The target was a DNA helicase from Burkholderiaceae, possibly a single domain of it.

Target sequence: MSQLPEYEVVCLDKGNPDLFYESRSMSTLAGQLAQVIQTEGPVSQAVVFKRVTRAWGLSRVGIRIEAHLSALVPRNFARTNDVGTTFYWPEHANPSTWEGVRVPGIDTEARRSIDEIALEELGNAAVYILAQHGGTSRDGLAKAVCRLLGVTRTTAEAGARISQALTHGRVPSVAVVVDGSVHLRK

Starting minibinder sequence: SNSGNLTPEEREEIKEELAHDAKILTYLIKKLVFGAKDEADREEIIEAIKEIIAEMIPKIERLA

In silico complex, binder last:
Amino acid sequence: MSQLPEYEVVCLDKGNPDLFYESRSMSTLAGQLAQVIQTEGPVSQAVVFKRVTRAWGLSRVGIRIEAHLSALVPRNFARTNDVGTTFYWPEHANPSTWEGVRVPGIDTEARRSIDEIALEELGNAAVYILAQHGGTSRDGLAKAVCRLLGVTRTTAEAGARISQALTHGRVPSVAVVVDGSVHLRK
Amino acid sequence: SNSGNLTPEEREEIKEELAHDAKILTYLIKKLVFGAKDEADREEIIEAIKEIIAEMIPKIERLA
């Protein structure tokens, strides 16, 4: 059985909260934003900003922190928008062709909720499962994706998001839904 | 204060700060127009806009 890489959480140097907004901190913050994106990408904006904010001893990402950090994200990272949520992609990753799937390791901070996983990665997980087990029902596929990615509950919201992933990006070119079952295209 | 007080280094720092402030302001205005979910969210965004504008004014005056 092929091993999938583990999702890894970046380790950031600590910052002084009193200096967070100062111009002298801006290059450090941009570098830390880049570190999170390169290590954890594809990754949601909320997660990126949470990592950096916590490294500077601040507990909540309010609108002012959000605006400050958003202006500092380096421009070389691709961005996708998923129903109002921005995802950042590592440098040179192409969201339309990226085939990665990352599973949880032993670190509980590496567990992701369904909304923190890009639609492209959810779709890739579904394709991986179909390749392993053949066609399956939509419900069976959603449960298998959640199990693979360490999402502890297959809620209706999780099922809906996985169904959305089946119609997104590269997935329709490699998989098809027939009578409530999902199959790889021949 | 008067424009004769700024060193070249201080002038460049103020310009960098204002350029960044402008990006913050642009983000907040876009969030207000396209991303506000309810009245409380809108009020939070508006207050942040007021704060950033208030911070920009004295920097603009120092460059005069």
């Amino acid at each position: 059985m092929s091993q999938l890489p583990e999702y890894e959480v970046v380790c950031l140097d600590k910052g002084n909260p009193d200096l967070f907004y100062e111009s002298r901190s801006m290059s450090t913050l941009a570098g830390q934003l880049a570190q999170v994106i390169q290590t954890e990408g594809p990754v949601s904006q909320a997660v990126v900003f949470k990592r950096v904010t916590r490294a500077w001893g601040l507990s909540r990402v309010g609108i002012r922190i959000e605006a400050h950090l958003s202006a500092l994200v380096p421009r070389n990272f691709a961005r996708t928008n998923d129903v109002g949520t921005t995802f950042y992609w590592p440098e040179h990753a192409n969201p339309s062709t990226w085939e990665g799937v990352r599973v949880p390791g032993i670190d509980t901070e590496a567990r992701r909720s369904i909304d923190e996983i890009a639609l492209e990665e959810l779709g890739n997980a579904a394709v991986y499962i179909l390749a392993q087990h053949g066609g399956t029902s939509r419900d069976g596929l959603a449960k298998a994706v959640c199990r693979l990615l360490g999402v502890t509950r297959t809620t209706a919201e999780a099922g809906a998001r996985i169904s959305q992933a089946l119609t997104h990006g590269r997935v329709p070119s490699v998989a098809v839904v027939v009578d409530g079952s999902v199959h790889l295209r021949k | 204060s008067n424009s004769g007080n700024l060193t070249p280094e201080e002038r460049e720092e103020i310009k960098e700060e204002l350029a960044h402030d402008a990006k913050i302001l642009t983000y907040l205005i876009k969030k207000l127009v396209f991303g506000a979910k309810d009245e409380a969210d809108r009020e939070e965004i508006i207050e942040a806009i007021k704060e950033i504008i208030a911070e920009m004014i004295p920097k603009i005056e120092r460059l005069a």

Every structure and binding outcome described here was predicted by computation rather than measured.

The first candidate carried Y27S, K31M and E55Q. In the starting binder, Tyr27 hydrogen-bonded to target Glu66 and lay against Glu66, Ala67 and Ser70. Binder Lys31 touched target Ile63 and formed a salt bridge with Glu66, while binder Glu55 paired with target Arg64. Predicted binding was greatly reduced. No reliable bound arrangement emerged, so the new contacts could not be assessed. Removing an aromatic ring and both charges probably cost packing and electrostatic attraction together.

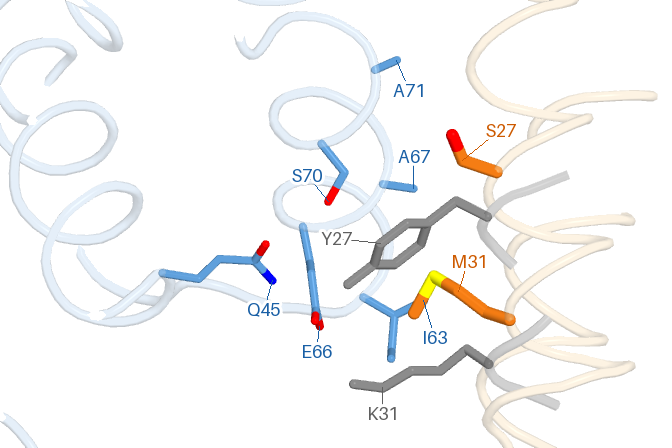
Y27S and K31M near target Gln45, Ile63, Glu66, Ala67, Ser70 and Ala71, with old side chains gray, new ones orange and target residues blue. Here and below, any dashes link polar atoms that lie close in one sampled model; the text goes by what most predictions agree on, which may be fewer bonds.

E17L and Y27G were next made in the starting design, still the parent sequence. Binder Glu17 had rested against target Ser23, and Tyr27 against the target helix bearing Glu66. The pair sharply reduced predicted binding, and the binder could not be placed with confidence. Glycine offers no side chain for packing and tends to destabilize helices, making it a plausible cause, although E17L was not tested alone.

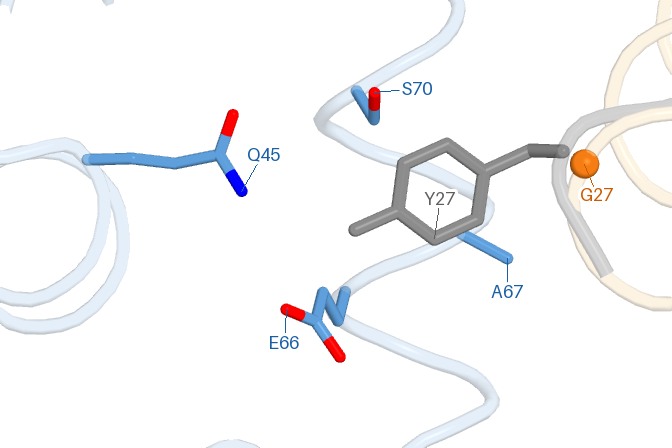
Y27G with target Gln45, Glu66, Ala67 and Ser70.

K23R and L28M altered the binder's first helix, where Lys23 touched target Ala71 and Leu28 touched target Ile63 and Ala67. Predicted binding was essentially unchanged, and the parent sequence was kept. Arg23 still met target Ala71, while Met28 retained target Ala67 and traded Ile63 for Arg64. Each substitution preserved the character of its side chain, positive or hydrophobic, which may explain the tolerance.

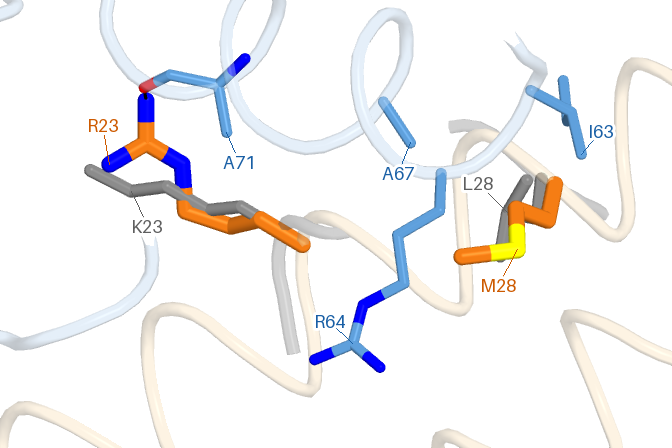
L28M and K23R with target Ile63, Arg64, Ala67 and Ala71.

Another candidate combined H20L with Y27M. Binder His20 had nestled among target Met26, His68, Ala71 and Leu72, hydrogen-bonding to His68, and Tyr27 had bonded to target Glu66. A large reduction in predicted binding followed. Leu20 kept most of the packing but lost the hydrogen bond and target Ala71, and Met27 reached only target Ala67. Contacts shifted elsewhere too: the binder gained hydrogen bonds to the target backbone, but its Lys31 salt bridge broke. Purely hydrophobic replacements seemed poor substitutes for rings that both packed and hydrogen-bonded.

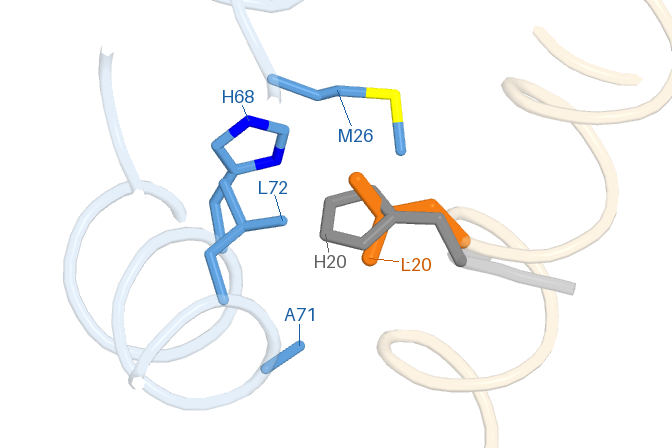
H20L with target Met26, His68, Ala71 and Leu72.

F34E and D41Y changed binder Phe34 in the first helix and Asp41 in the second, neither of which had a consistent contact with the target. Predicted binding improved, and this candidate became the parent sequence. Glu34 made no lasting contact either, but Tyr41 settled against target Ile63. Binder Glu44 gained a hydrogen bond to the backbone of that isoleucine, while binder Lys31 stopped touching it. Covering a hydrophobic side chain with an aromatic ring was a likely benefit, though F34E may have contributed indirectly.

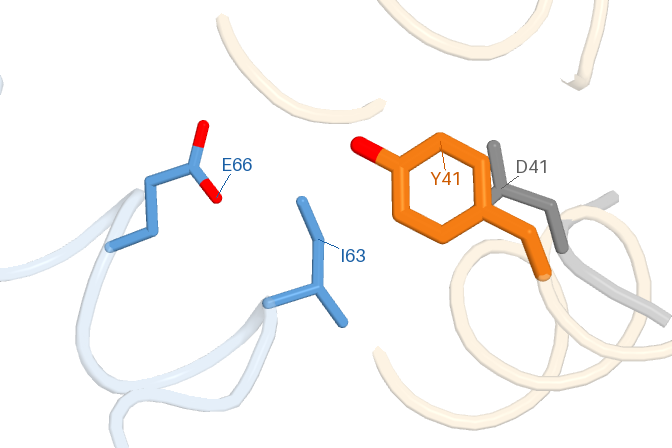
D41Y with target Ile63 and Glu66.

On that background came I24S and E44I. Binder Ile24 had contacted target Ala67 and His68. Binder Glu44 had formed a salt bridge with target Arg60, besides touching Ile63 and bonding to its backbone. Predicted binding was reduced. Ser24 touched target Ala67 and hydrogen-bonded to its backbone, whereas Ile44 kept only the packing against target Ile63, which regained binder Lys31 but lost Tyr41. The serine's new bond apparently could not offset the loss of the glutamate's polar interactions and of hydrophobic bulk at position 24.

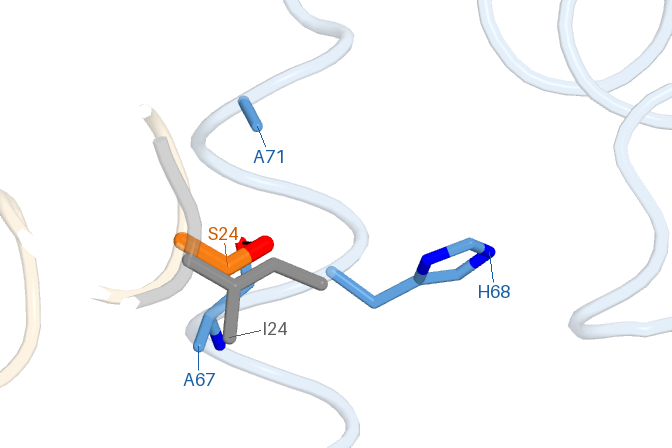
I24S with target Ala67, His68 and Ala71.

L28M returned, now with I52V. Binder Leu28 lay against target Ile63 and Ala67, while binder Ile52 only grazed target Arg64. The combination improved predicted binding, and both substitutions entered the parent sequence. Met28 kept the leucine's partners, Val52 packed against target Arg64, and binder Tyr27 and Lys31 both picked up target Ile63. The smaller valine may have let the helices seat more closely. L28M had brought no gain alongside K23R, which hinted at I52V or the pairing without isolating either.

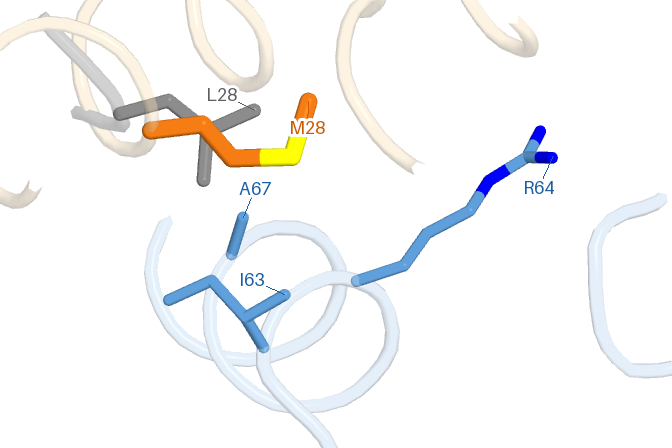
L28M with target Ile63, Arg64 and Ala67.

E44W and I45W put adjacent tryptophans in the binder's second helix. Glu44 and Ile45 had both touched target Ile63, with the glutamate also engaging its backbone and target Arg60. This reduced predicted binding. The binder adopted a different pose, with Trp44 on target Ala30 and Leu72, and Trp45 on target Met26, His68 and Ala71. The large rings probably fitted poorly around target Ile63 and found room on another patch.

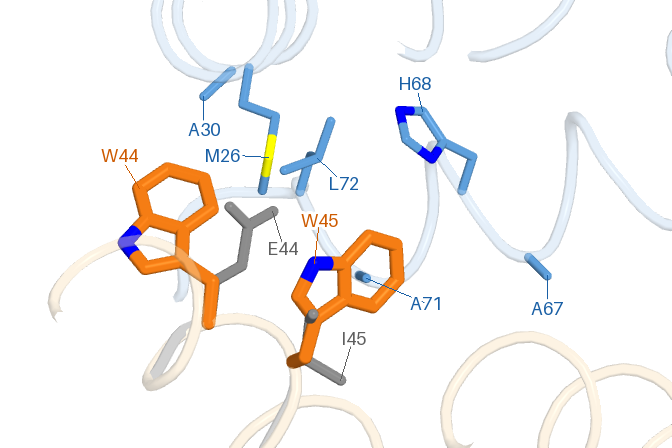
E44W and I45W, with the old binder laid onto the new pose, near target Met26, Ala30, Ala67, His68, Ala71 and Leu72.

I24V and M28R changed residues that shared target Ala67, with binder Ile24 also touching target His68 and binder Met28 also touching target Ile63. Predicted binding was strongly reduced. Val24 met only target Ala67, while Arg28 lay along target Ile63, Arg64 and Ala67. The binder also lost the Glu13 hydrogen bond to target Ser23, the Lys31 salt bridge and the Val52 contact. A positive charge beside target Arg64 was a plausible liability, although this candidate could not separate the substitutions.

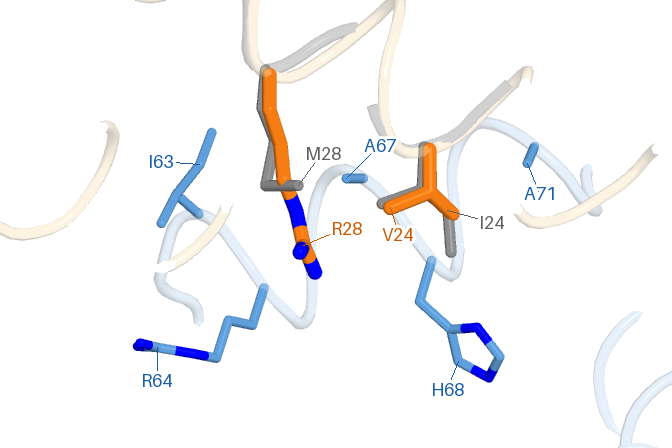
M28R and I24V with target Ile63, Arg64, Ala67, His68 and Ala71.

I24S was then paired with Y27Q. In the parent sequence, Ile24 covered target Ala67 and His68, and Tyr27 spanned target Ile63, Glu66, Ala67 and Ser70. The reduction in predicted binding was large, and no dependable pose was found. Both replacements can form hydrogen bonds, but they probably supplied too little nonpolar surface to cover the target helix around Ala67.

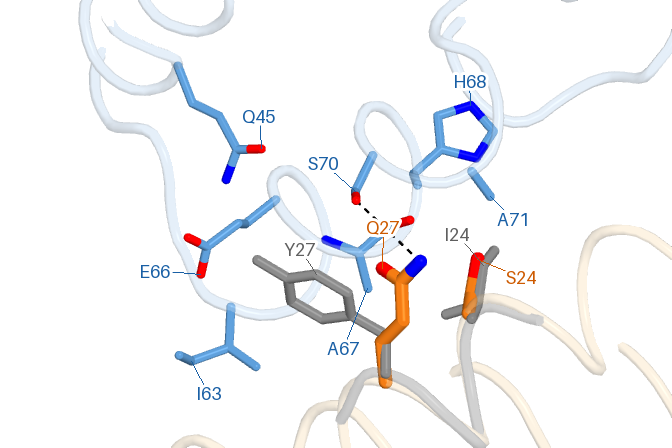
Y27Q and I24S with target Gln45, Ile63, Glu66, Ala67, His68, Ser70 and Ala71.

E17L and E44F exchanged binder glutamates for hydrophobic residues. Glu17 had touched and hydrogen-bonded to target Ser23, and Glu44 had engaged target Arg60 and Ile63. Predicted binding was greatly reduced. Leu17 and Phe44 still touched target Ser23 and Ile63, respectively, but their polar interactions were gone, as were the binder's Lys31 salt bridge and Ile45 contact. Packing alone appeared insufficient at one or both positions.

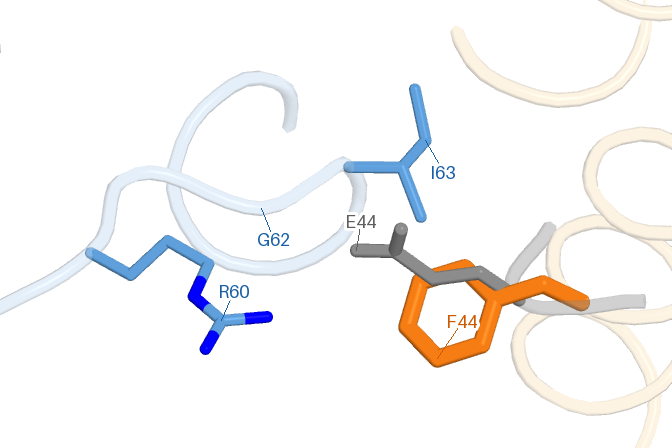
E44F with target Arg60, Gly62 and Ile63.

A further candidate combined E17N, Y27I and E44Y, replacing the binder's hydrogen-bond partners for target Ser23, Glu66 and the Ile63 backbone. It showed much reduced predicted binding. Asn17 touched target Ser23 without bonding, Ile27 met only target Ala67 and Ala71, and Tyr44 scarcely reached target Ile63, which also lost binder Ile45. Polar groups at positions 17 and 44 did not reproduce the glutamate interactions, suggesting that reach and charge mattered, though losing the Tyr27 ring could also explain much of the result.

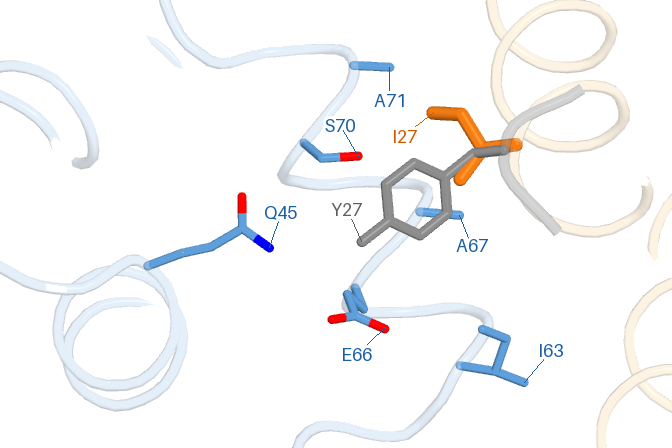
Y27I with target Gln45, Ile63, Glu66, Ala67, Ser70 and Ala71.

K31R, E44R and E51D each altered a salt bridge: binder Lys31 had paired with target Glu66, Glu44 with target Arg60, and Glu51 with target Arg64. Together they sharply reduced predicted binding. Arg31 preserved the lysine's contacts, but Arg44 lost the bridge and only brushed target Ile63, and Asp51 hardly reached target Arg64. Charge reversal near target Arg60 and a shorter acid at binder position 51 were the likelier causes.

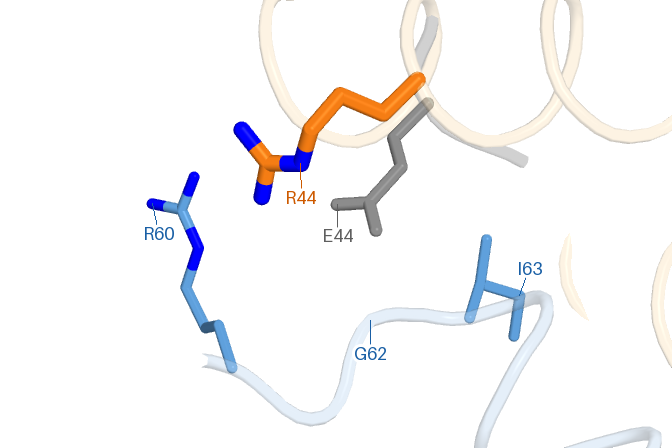
E44R with target Arg60, Gly62 and Ile63.

E17R, Y27D and M28R were made along the binder's first helix. Glu17 had bonded to target Ser23, while Tyr27 and Met28 both covered target Ile63 and Ala67, with the tyrosine also bonding to target Glu66. Predicted binding was heavily reduced, and the binder's placement was too uncertain to assign contacts. In the earlier pose, Asp27 would have sat near target Glu66 and Arg28 near target Arg64, so repulsion may have compounded the loss of packing.

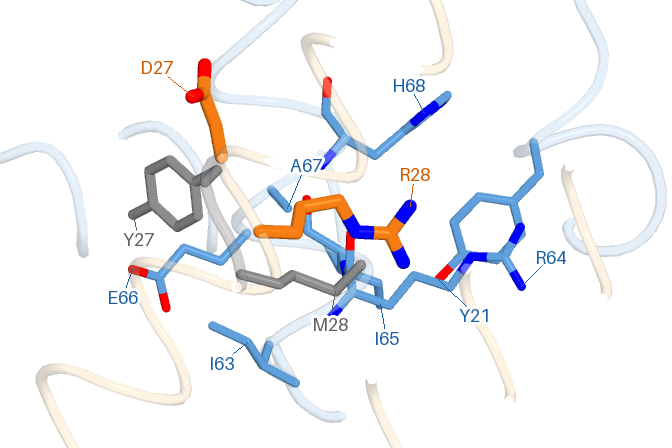
Y27D and M28R, with the variant laid onto the earlier design's pose, near target Tyr21, Ile63, Arg64, Ile65, Glu66, Ala67 and His68.

E13Q and I45A replaced binder Glu13, which hydrogen-bonded to target Ser23, and binder Ile45, which touched target Ile63. They left predicted binding about unchanged and were not carried forward. Gln13 kept the hydrogen bond and Ala45 still reached target Ile63, so neither the charge nor the bulk seemed essential. Binder Met28 gained target Arg64, while binder Tyr27 lost target Ile63 and the binder's Lys31 salt bridge disappeared, suggesting that this bridge was dispensable here.

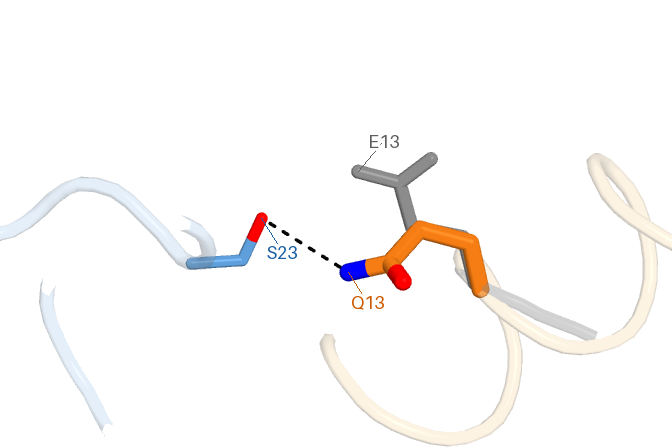
E13Q with target Ser23.

M28L, E44M and E55G came together in another candidate. Binder Met28 had rested on target Ile63 and Ala67, while Glu44 and Glu55 had paired with target Arg60 and Arg64, respectively. Predicted binding was greatly reduced, with no trustworthy model of the complex. Leucine had served at position 28 in earlier designs, so suspicion fell mainly on removing both acids and placing glycine within a helix.

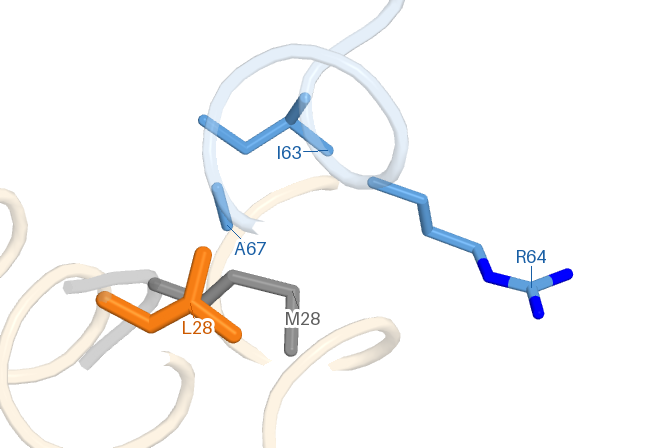
M28L with target Ile63, Arg64 and Ala67.

R11K, E16F and I24V altered the binder's first helix. Arg11 and Glu16 had no persistent target contacts, while Ile24 touched target Ala67 and His68. Predicted binding improved, and the substitutions were kept. Lys11 made no regular contact, Phe16 lay against target Ser23 and Met26, and Val24 retained only target Ala67. The added aromatic packing was the most visible explanation, although it was not isolated. Valine's presence here also suggested that M28R had been the main problem when paired with I24V.

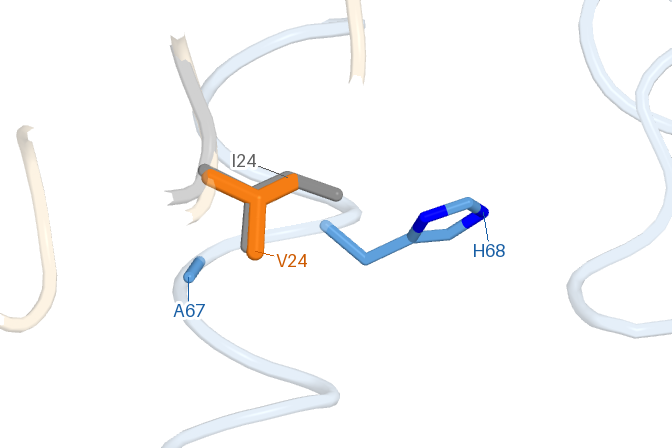
I24V with target Ala67 and His68.

That candidate was the best overall, with greatly improved predicted binding relative to the start and a confidently modelled interface. It carried R11K, E16F, I24V, L28M, F34E, D41Y and I52V.

Final minibinder sequence: SNSGNLTPEEKEEIKFELAHDAKVLTYMIKKLVEGAKDEAYREEIIEAIKEVIAEMIPKIERLA

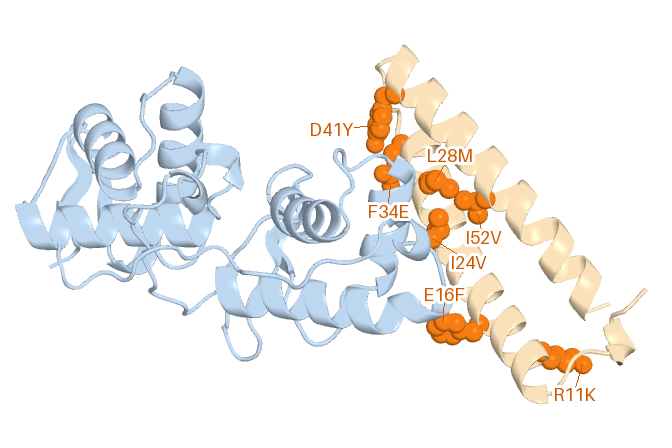
The whole final complex, with the target pale blue, the binder pale orange and side chains that differ from the start shown as orange spheres.

Overall, the predictions favored a binder that covered target Ile63 and Ala67 with hydrophobic side chains and offered glutamates to the nearby arginines. On the binder's first helix, that meant Tyr27 for packing and a hydrogen bond to target Glu66, valine or isoleucine at 24, methionine or leucine at 28, and His20 against target His68. On the second, it meant Glu44 for target Arg60 and the Ile63 backbone, with Glu51 and Glu55 facing target Arg64. Gains accompanied new packing around this core, from binder Phe16 on target Met26, Tyr41 on target Ile63 and Val52 on target Arg64. Binder Glu13 and Glu17 supplied hydrogen bonds to target Ser23, and the binder tolerated glutamine at 13, arginine at 23 and alanine at 45.

The predictions disfavored every candidate that replaced binder Tyr27 or Glu44. They also argued against positive charge at binder positions 28 and 44, serine at 24, paired tryptophans at 44 and 45, glycine within the helices, and shortening or removing the glutamates at 17, 51 and 55. Because substitutions always came in groups, these preferences remained inferences, best supported where different replacements gave the same result.